The target was the YARHG domain-containing protein from Candidatus Accumulibacter.

Target sequence: MPRPSFFFLASSALIPCVAAPAAPPAGSFGFDWLRPSSARCSVISETALKDFRSCEYHADGTFGLRDPAFACRRNEKSEYLVYESKAACVRNLETMKANAP

Starting nanobody (VHH), numbered sequentially along the chain: QVQLQESGGGLVQAGGSLRLSCAASGRIDDLYLIGWFRQAPGKEREFVAAIVLVNGATKYVDSVKGRFTISRDNSKNTVYLEMNSLKPEDTAVYYCGARKFTFSIPVTDKNFYYWGQGTQVTVSS

Predicted complex (target, then binder):
């Protein structure tokens, strides 16, 4: 009698993918782009990093904010765009404010 | 709970301009994303442009960058699509759609919950 074969064998997932950075390093610069009236560039502390629910890296920027950034969600009403330099943070904050109502 | 009404479509010669309007009403707040999509005959609906209401941030498909501008009226829940330098390949039914903004969800027609009835744009050569 032929044996039933279940090919739940080795997954091909053992090949490592190129990993995007999981989160920005502490000492990066960011602002809360979902709260534009109070948004300002601030240094992202280690404590702040722990409060982010998730971070996603955008090498080409997002929504017309062209510098590379992490988008880090805190909750349904709060999300930070985090940049590697203060200059990039300020540049993108000013662009957002120029577009805001 | 959100109602959308498009207007401003019509027939225009190539090189011309149109401004579409999307009036939103109902339970909508500044944490909504409003987008324009279009569907040409025999094609799938494709993304055109979107705006995040709370901060005015915008996104465009590459084929319309520099020609189309999405904006909102700050005093009203109305979003505009200004279309300049129109080409025959811009001919389509244009739909506005709305959803709560969630950064991690792609901007595709499958992820929008509310839709208007559509407005026809025809660009003659």

Nothing here was measured in the lab; all structures and binding effects are computational predictions.

The first candidate was N55K in CDR2. The binder's N55 hydrogen-bonded to the backbone of target W33 and sat against target W33, P36 and M96. The edit left the nanobody a far weaker predicted binder than the starting design, and no reliable bound structure emerged. Lysine was probably too long to reproduce the hydrogen bond, and it brought a charge into a mostly nonpolar spot.

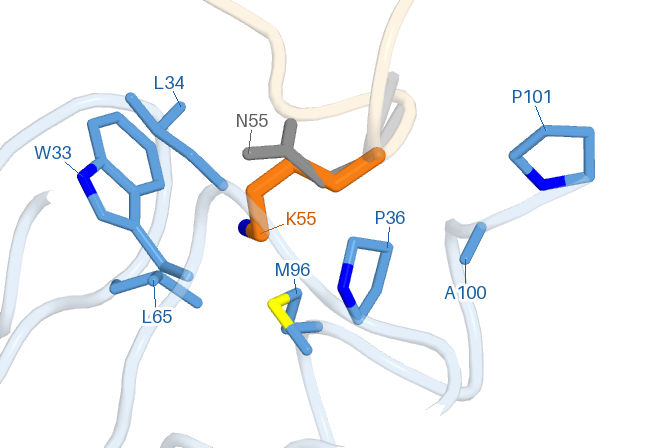
N55K overlaid on the earlier pose, with the old side chain in gray, the new one in orange and target residues, including W33, P36 and M96, in blue. Only one of the repeated predictions is pictured each time, with dashes for its possible hydrogen bonds; the text goes by what most predictions agree on, which may be fewer bonds.

Next came L53V, at a CDR2 leucine that only grazed target P101. In this variant, the binder's predicted hold on the target was essentially unchanged. Valine grazed the same proline, which suggested that neither side chain contributed much to the interface.

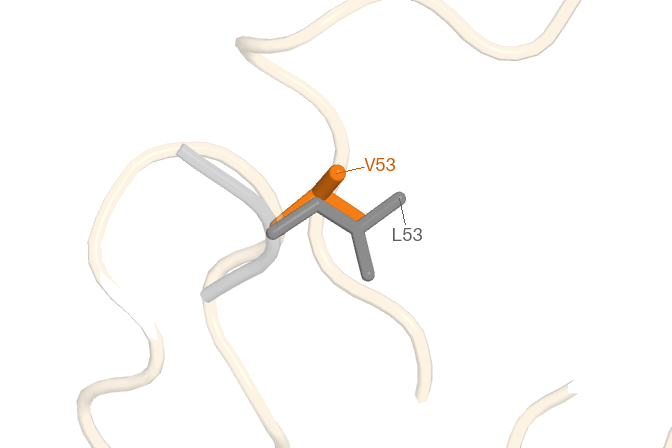
L53V, with no target residue near enough to be drawn.

V52D changed a CDR2 valine that rested on target F63. Against the current lead, still the starting design, it likely lost on binding by a wide margin. The variant could not be placed on the target with confidence. Burying a carboxylate against a phenyl ring means stripping away its water with little in return, a plausible cause of the loss.

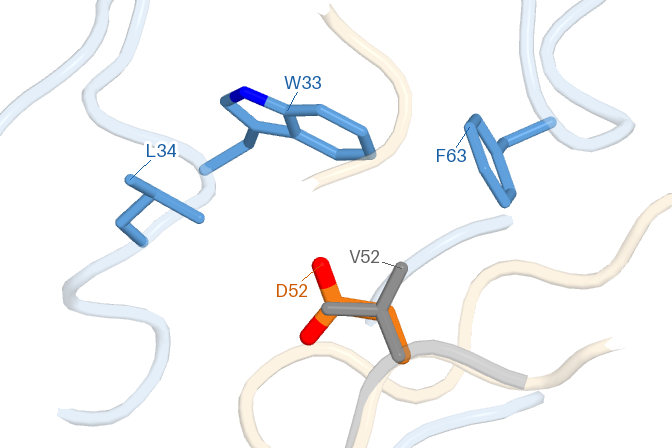
V52D overlaid on the earlier pose, beside target W33, L34 and F63.

In CDR3, F103D replaced a ring that touched target W33, H58, T62 and A71. The edit left the nanobody a weaker binder in the prediction, and its position on the target became uncertain. A short, charged aspartate presumably could not cover the surface that phenylalanine had.

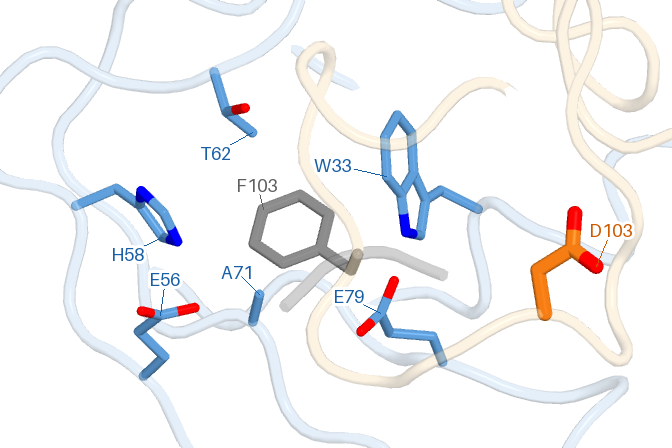
F103D overlaid on the earlier pose, near target W33, E56, H58, T62, A71 and E79.

G56S added a small side chain to a CDR2 glycine that was just within reach of target N99, A100 and P101. The binder's modelled hold stayed about the same. Serine also only skimmed those residues, so it was probably too short to add useful contact.

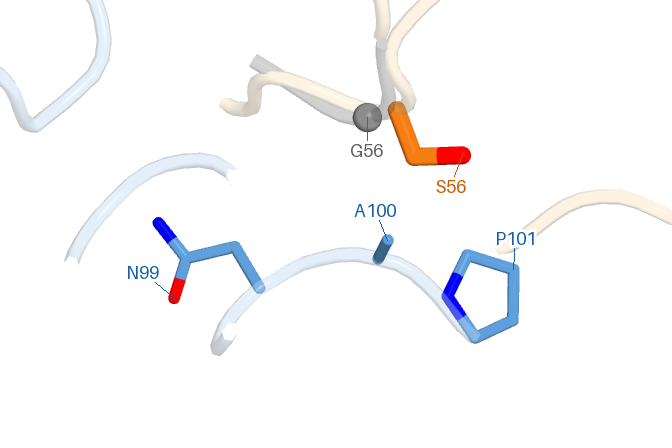
G56S beside target N99, A100 and P101.

L33W enlarged the binder's L33, a CDR1 residue that leaned on target F63. Against the current lead, it likely lost on binding. No dependable complex came out, so the cause was unclear, though the indole may have needed more room than this side of target F63 offered.

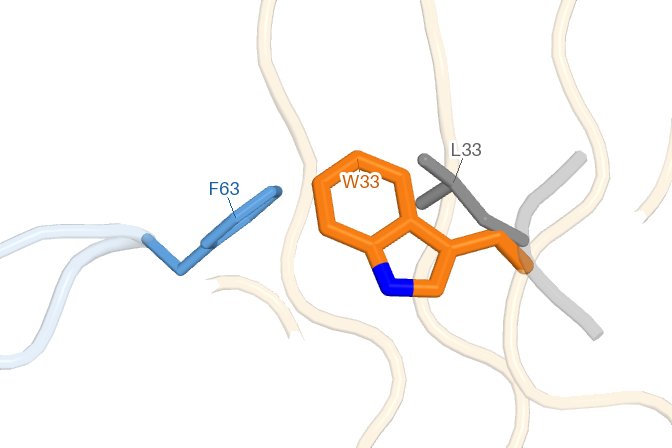
The binder's L33W edit beside target F63.

V107I lengthened a CDR3 valine that made only glancing contact with target F63. It left the nanobody about as good a predicted binder as before and was not kept. Isoleucine did settle against that ring, and binder T102 gained a hydrogen bond to target R73, but these added contacts brought no evident benefit.

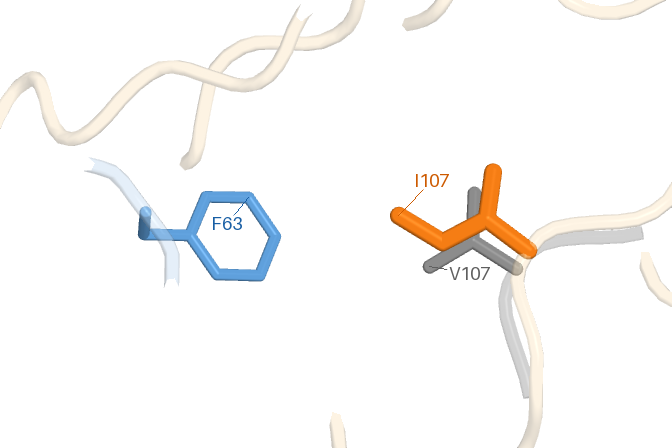
V107I next to target F63.

F101Y put a hydroxyl on a CDR3 ring that lay against target W33, L34 and F63. In this variant, the computed hold on the target was roughly unchanged. Tyrosine kept the same partners, which suggested that the ring did the work and the hydroxyl was merely tolerated.

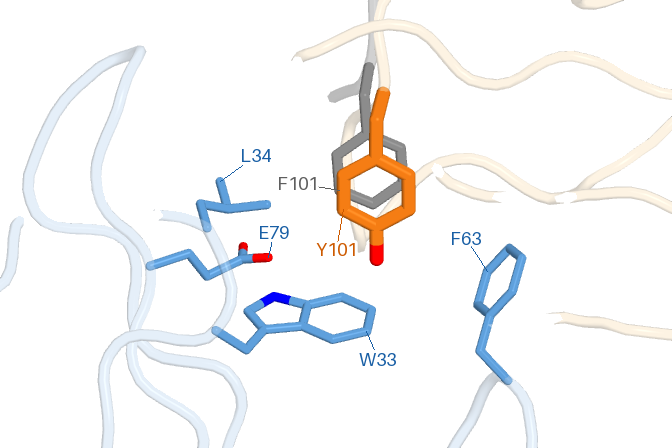
F101Y among target W33, L34, F63 and E79.

N55S shortened the CDR2 asparagine that bonded to the target's W33 backbone and also touched its P36 and M96. Against the current lead, it likely lost heavily on binding, and there was no trustworthy bound arrangement to inspect. Serine is polar too, but its hydroxyl probably could not match the amide's reach or fill the same space.

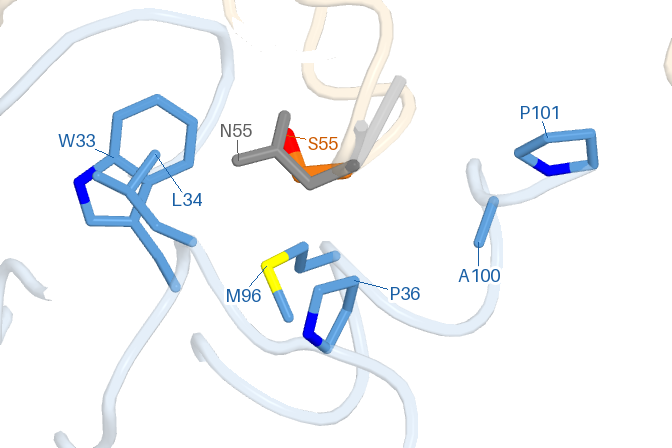
N55S with target residues including W33, P36 and M96.

V52I added a carbon to the CDR2 valine resting on target F63. The edit left the nanobody a stronger predicted binder, and this candidate became the current lead. Isoleucine reached target W33 as well as F63, while binder N55 stopped packing against that tryptophan but kept the hydrogen bond to its backbone. Together with V52D, this pointed to a hydrophobic recess that valine had not quite filled.

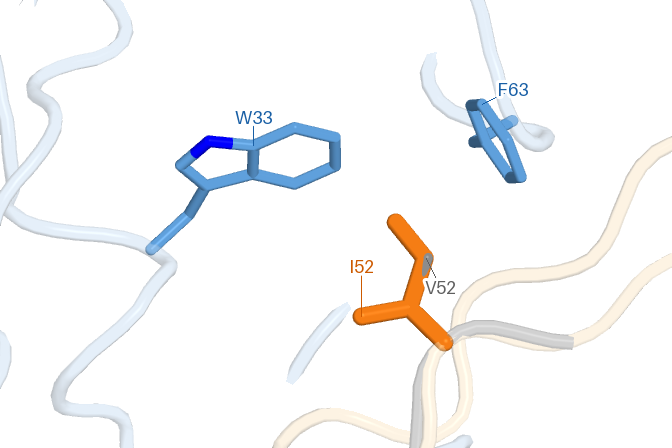
V52I alongside target W33 and F63.

On that background, V107T changed the CDR3 valine, which now sat against target F63. In this variant, the binder's predicted hold was far weaker, and no convincing binding mode was found. Threonine has nearly valine's shape, with a hydroxyl in place of a methyl. Since isoleucine had been tolerated earlier, polarity seemed the likeliest problem.

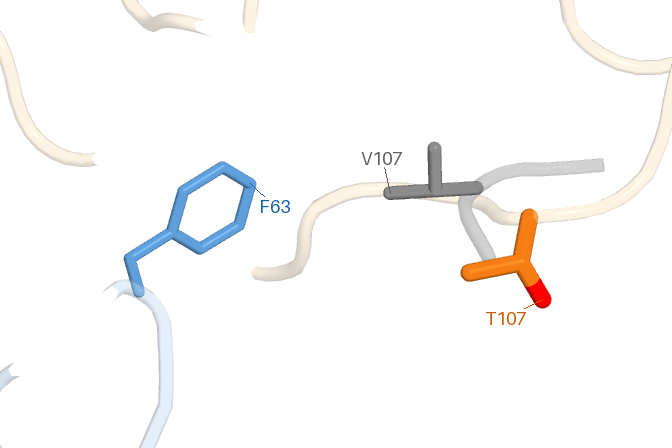
V107T overlaid on the earlier pose, beside target F63.

N55V removed the CDR2 amide from a residue that hydrogen-bonded to the backbone of target W33 and contacted target P36 and M96. Against the current lead, it likely lost on binding. Valine kept the proline and methionine contacts and formed a backbone-to-backbone hydrogen bond with target A100, but the original hydrogen bond was gone.

Other contacts shifted too. Binder A50 met target F63, and binder F103 gained contact with target M96 and a backbone hydrogen bond to target E79. Meanwhile, binder L31 came away from target K77, and binder V54 from target L34 and P36. The gains apparently did not make up for the losses, consistent with asparagine anchoring the loop.

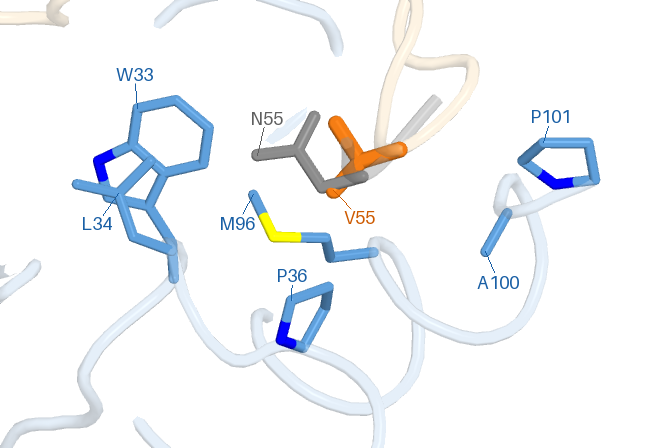
N55V near target W33, L34, P36, M96 and A100.

A57Y put a large ring in place of a CDR2 alanine tucked against target F63. It left the nanobody a far weaker binder by prediction, with no well-defined placement on the target. A space that suited a methyl group probably could not take a tyrosine without pushing the partners apart.

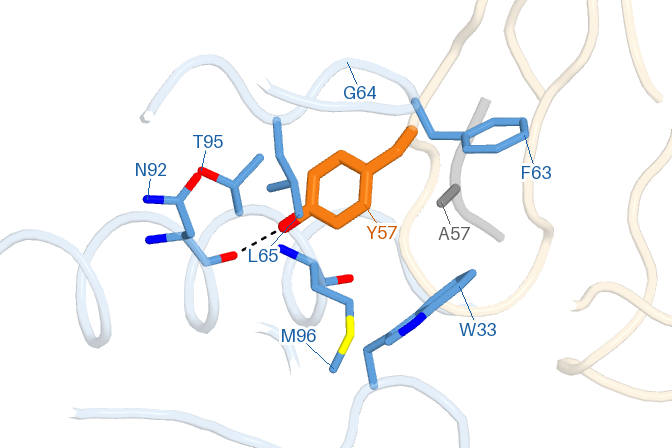
A57Y with target residues including W33, F63, G64, L65 and M96.

F103L changed the CDR3 phenylalanine, which in the current lead touched target W33, H58, T62, A71 and E79. In this variant, the binder's predicted hold was stronger, so F103L was carried forward with V52I. Leucine kept target W33, H58 and T62 but gave up A71 and E79. Contacts alone did not explain the gain; perhaps a smaller side chain fitted with less strain while staying hydrophobic, which aspartate had not.

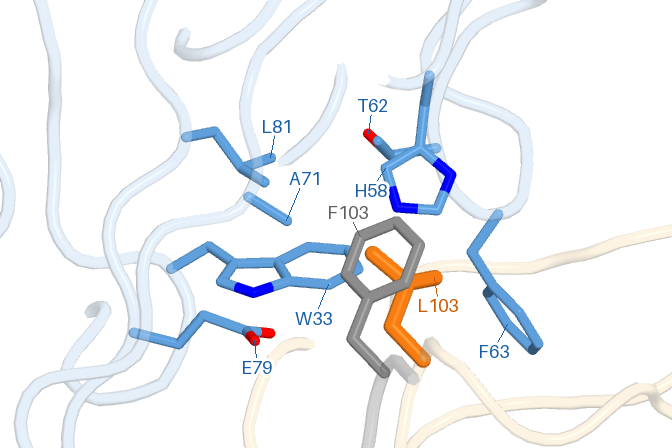
F103L among target W33, H58, T62, F63, A71 and E79.

G56R placed a long, charged side chain at the CDR2 glycine that had hardly reached target N99, A100 and P101. Against the current lead, it likely won on binding, and it joined V52I and F103L. Arginine lay against those same residues at the end of the target chain, although binder R72 in the framework lost contact with target P101. Given that serine had changed little, reach was the likely advantage. No salt bridge appeared, so the role of the charge remained open.

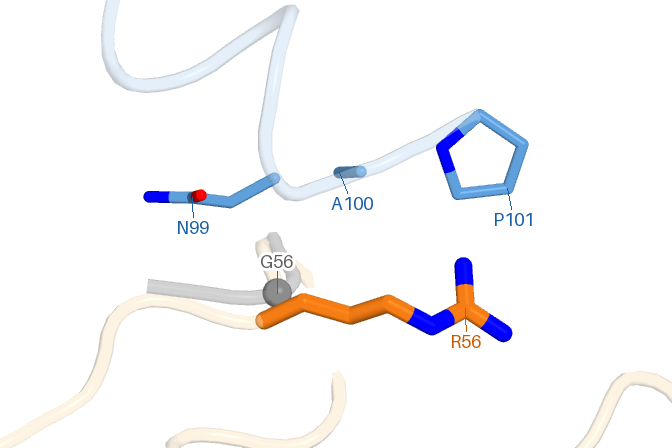
G56R alongside target N99, A100 and P101.

L103I moved the branch point of the CDR3 leucine, which by then contacted target W33, H58, T62 and F63. The edit left the nanobody an about equally good predicted binder, and leucine stayed. Isoleucine traded target F63 for A71 and kept the rest, suggesting that this patch accepted either shape of medium-sized aliphatic side chain.

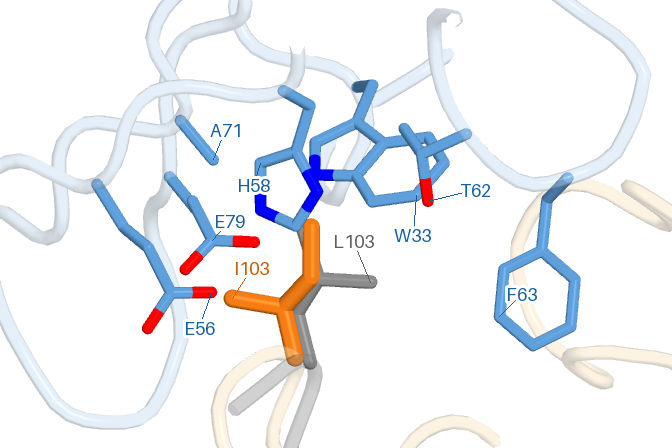
L103I with target residues including W33, H58, T62, F63 and A71.

N55I swapped in a hydrophobic side chain for the CDR2 asparagine, still bonded to the target's W33 backbone and nestled against its P36 and M96. In this variant, the binder's computed hold was far weaker. Isoleucine touched target W33, P36 and M96 but could not supply the hydrogen bond. Binder F101 gained a backbone hydrogen bond to target R73, while binder R56 lost contact with target N99. Alongside the lysine, serine and valine results, this suggested that the site depended on the length and bonding geometry of asparagine's amide.

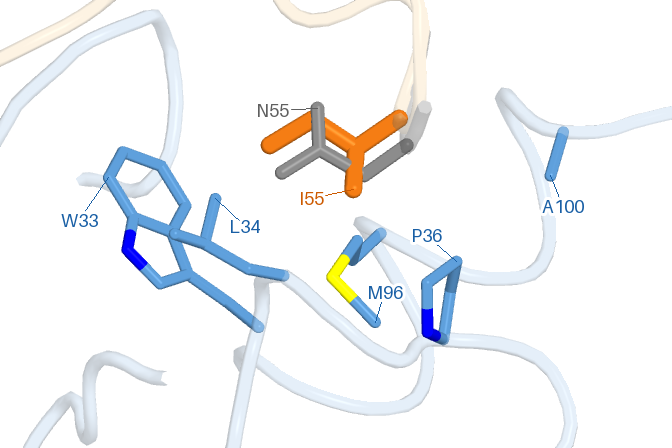
N55I near target W33, L34, P36, M96 and A100.

The best design overall carried V52I, G56R and F103L. It was predicted to bind far better than the starting nanobody, and its interface was modelled with confidence.

Final sequence: QVQLQESGGGLVQAGGSLRLSCAASGRIDDLYLIGWFRQAPGKEREFVAAIILVNRATKYVDSVKGRFTISRDNSKNTVYLEMNSLKPEDTAVYYCGARKFTLSIPVTDKNFYYWGQGTQVTVSS

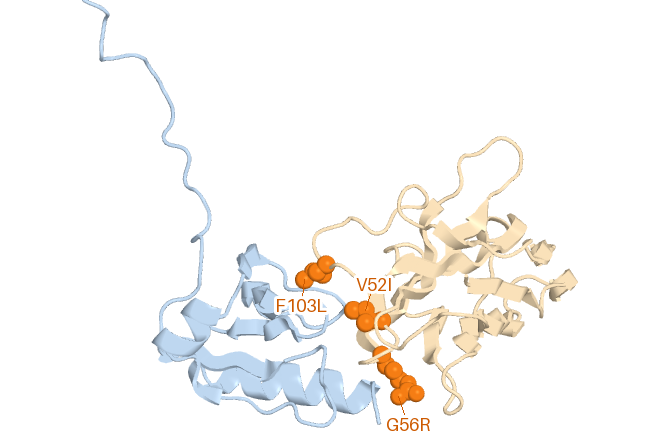
The whole final complex, with the target in pale blue, the binder in pale orange and the side chains that differ from the start as orange spheres.

Taken together, the predictions favored a binder that surrounded target W33 and F63 with well-fitted nonpolar side chains. Binder I52, F101 and L103 touched both rings, and binder L33, A57 and K59 also lay against target F63. On the binder, the preferred choices were isoleucine at 52, leucine or isoleucine at 103, and either phenylalanine or tyrosine at 101, with valine or isoleucine acceptable at 107.

Beside that core, the predictions favored keeping binder N55 for its hydrogen bond to the target's W33 backbone, and a long side chain, here arginine, at binder position 56 to reach target N99, A100 and P101. The final model also had binder L31 on target K77, binder V54 on target L34 and P36, and a backbone-to-backbone hydrogen bond between binder T58 and target G64, though no edit tested those positions.

The binder changes to avoid, by these predictions, were aspartate at 52 or 103, a polar side chain such as threonine at 107, and bulky aromatics at 33 or 57. Position 55 was best left alone, since every replacement tried there, whether charged, polar or hydrophobic, weakened predicted binding.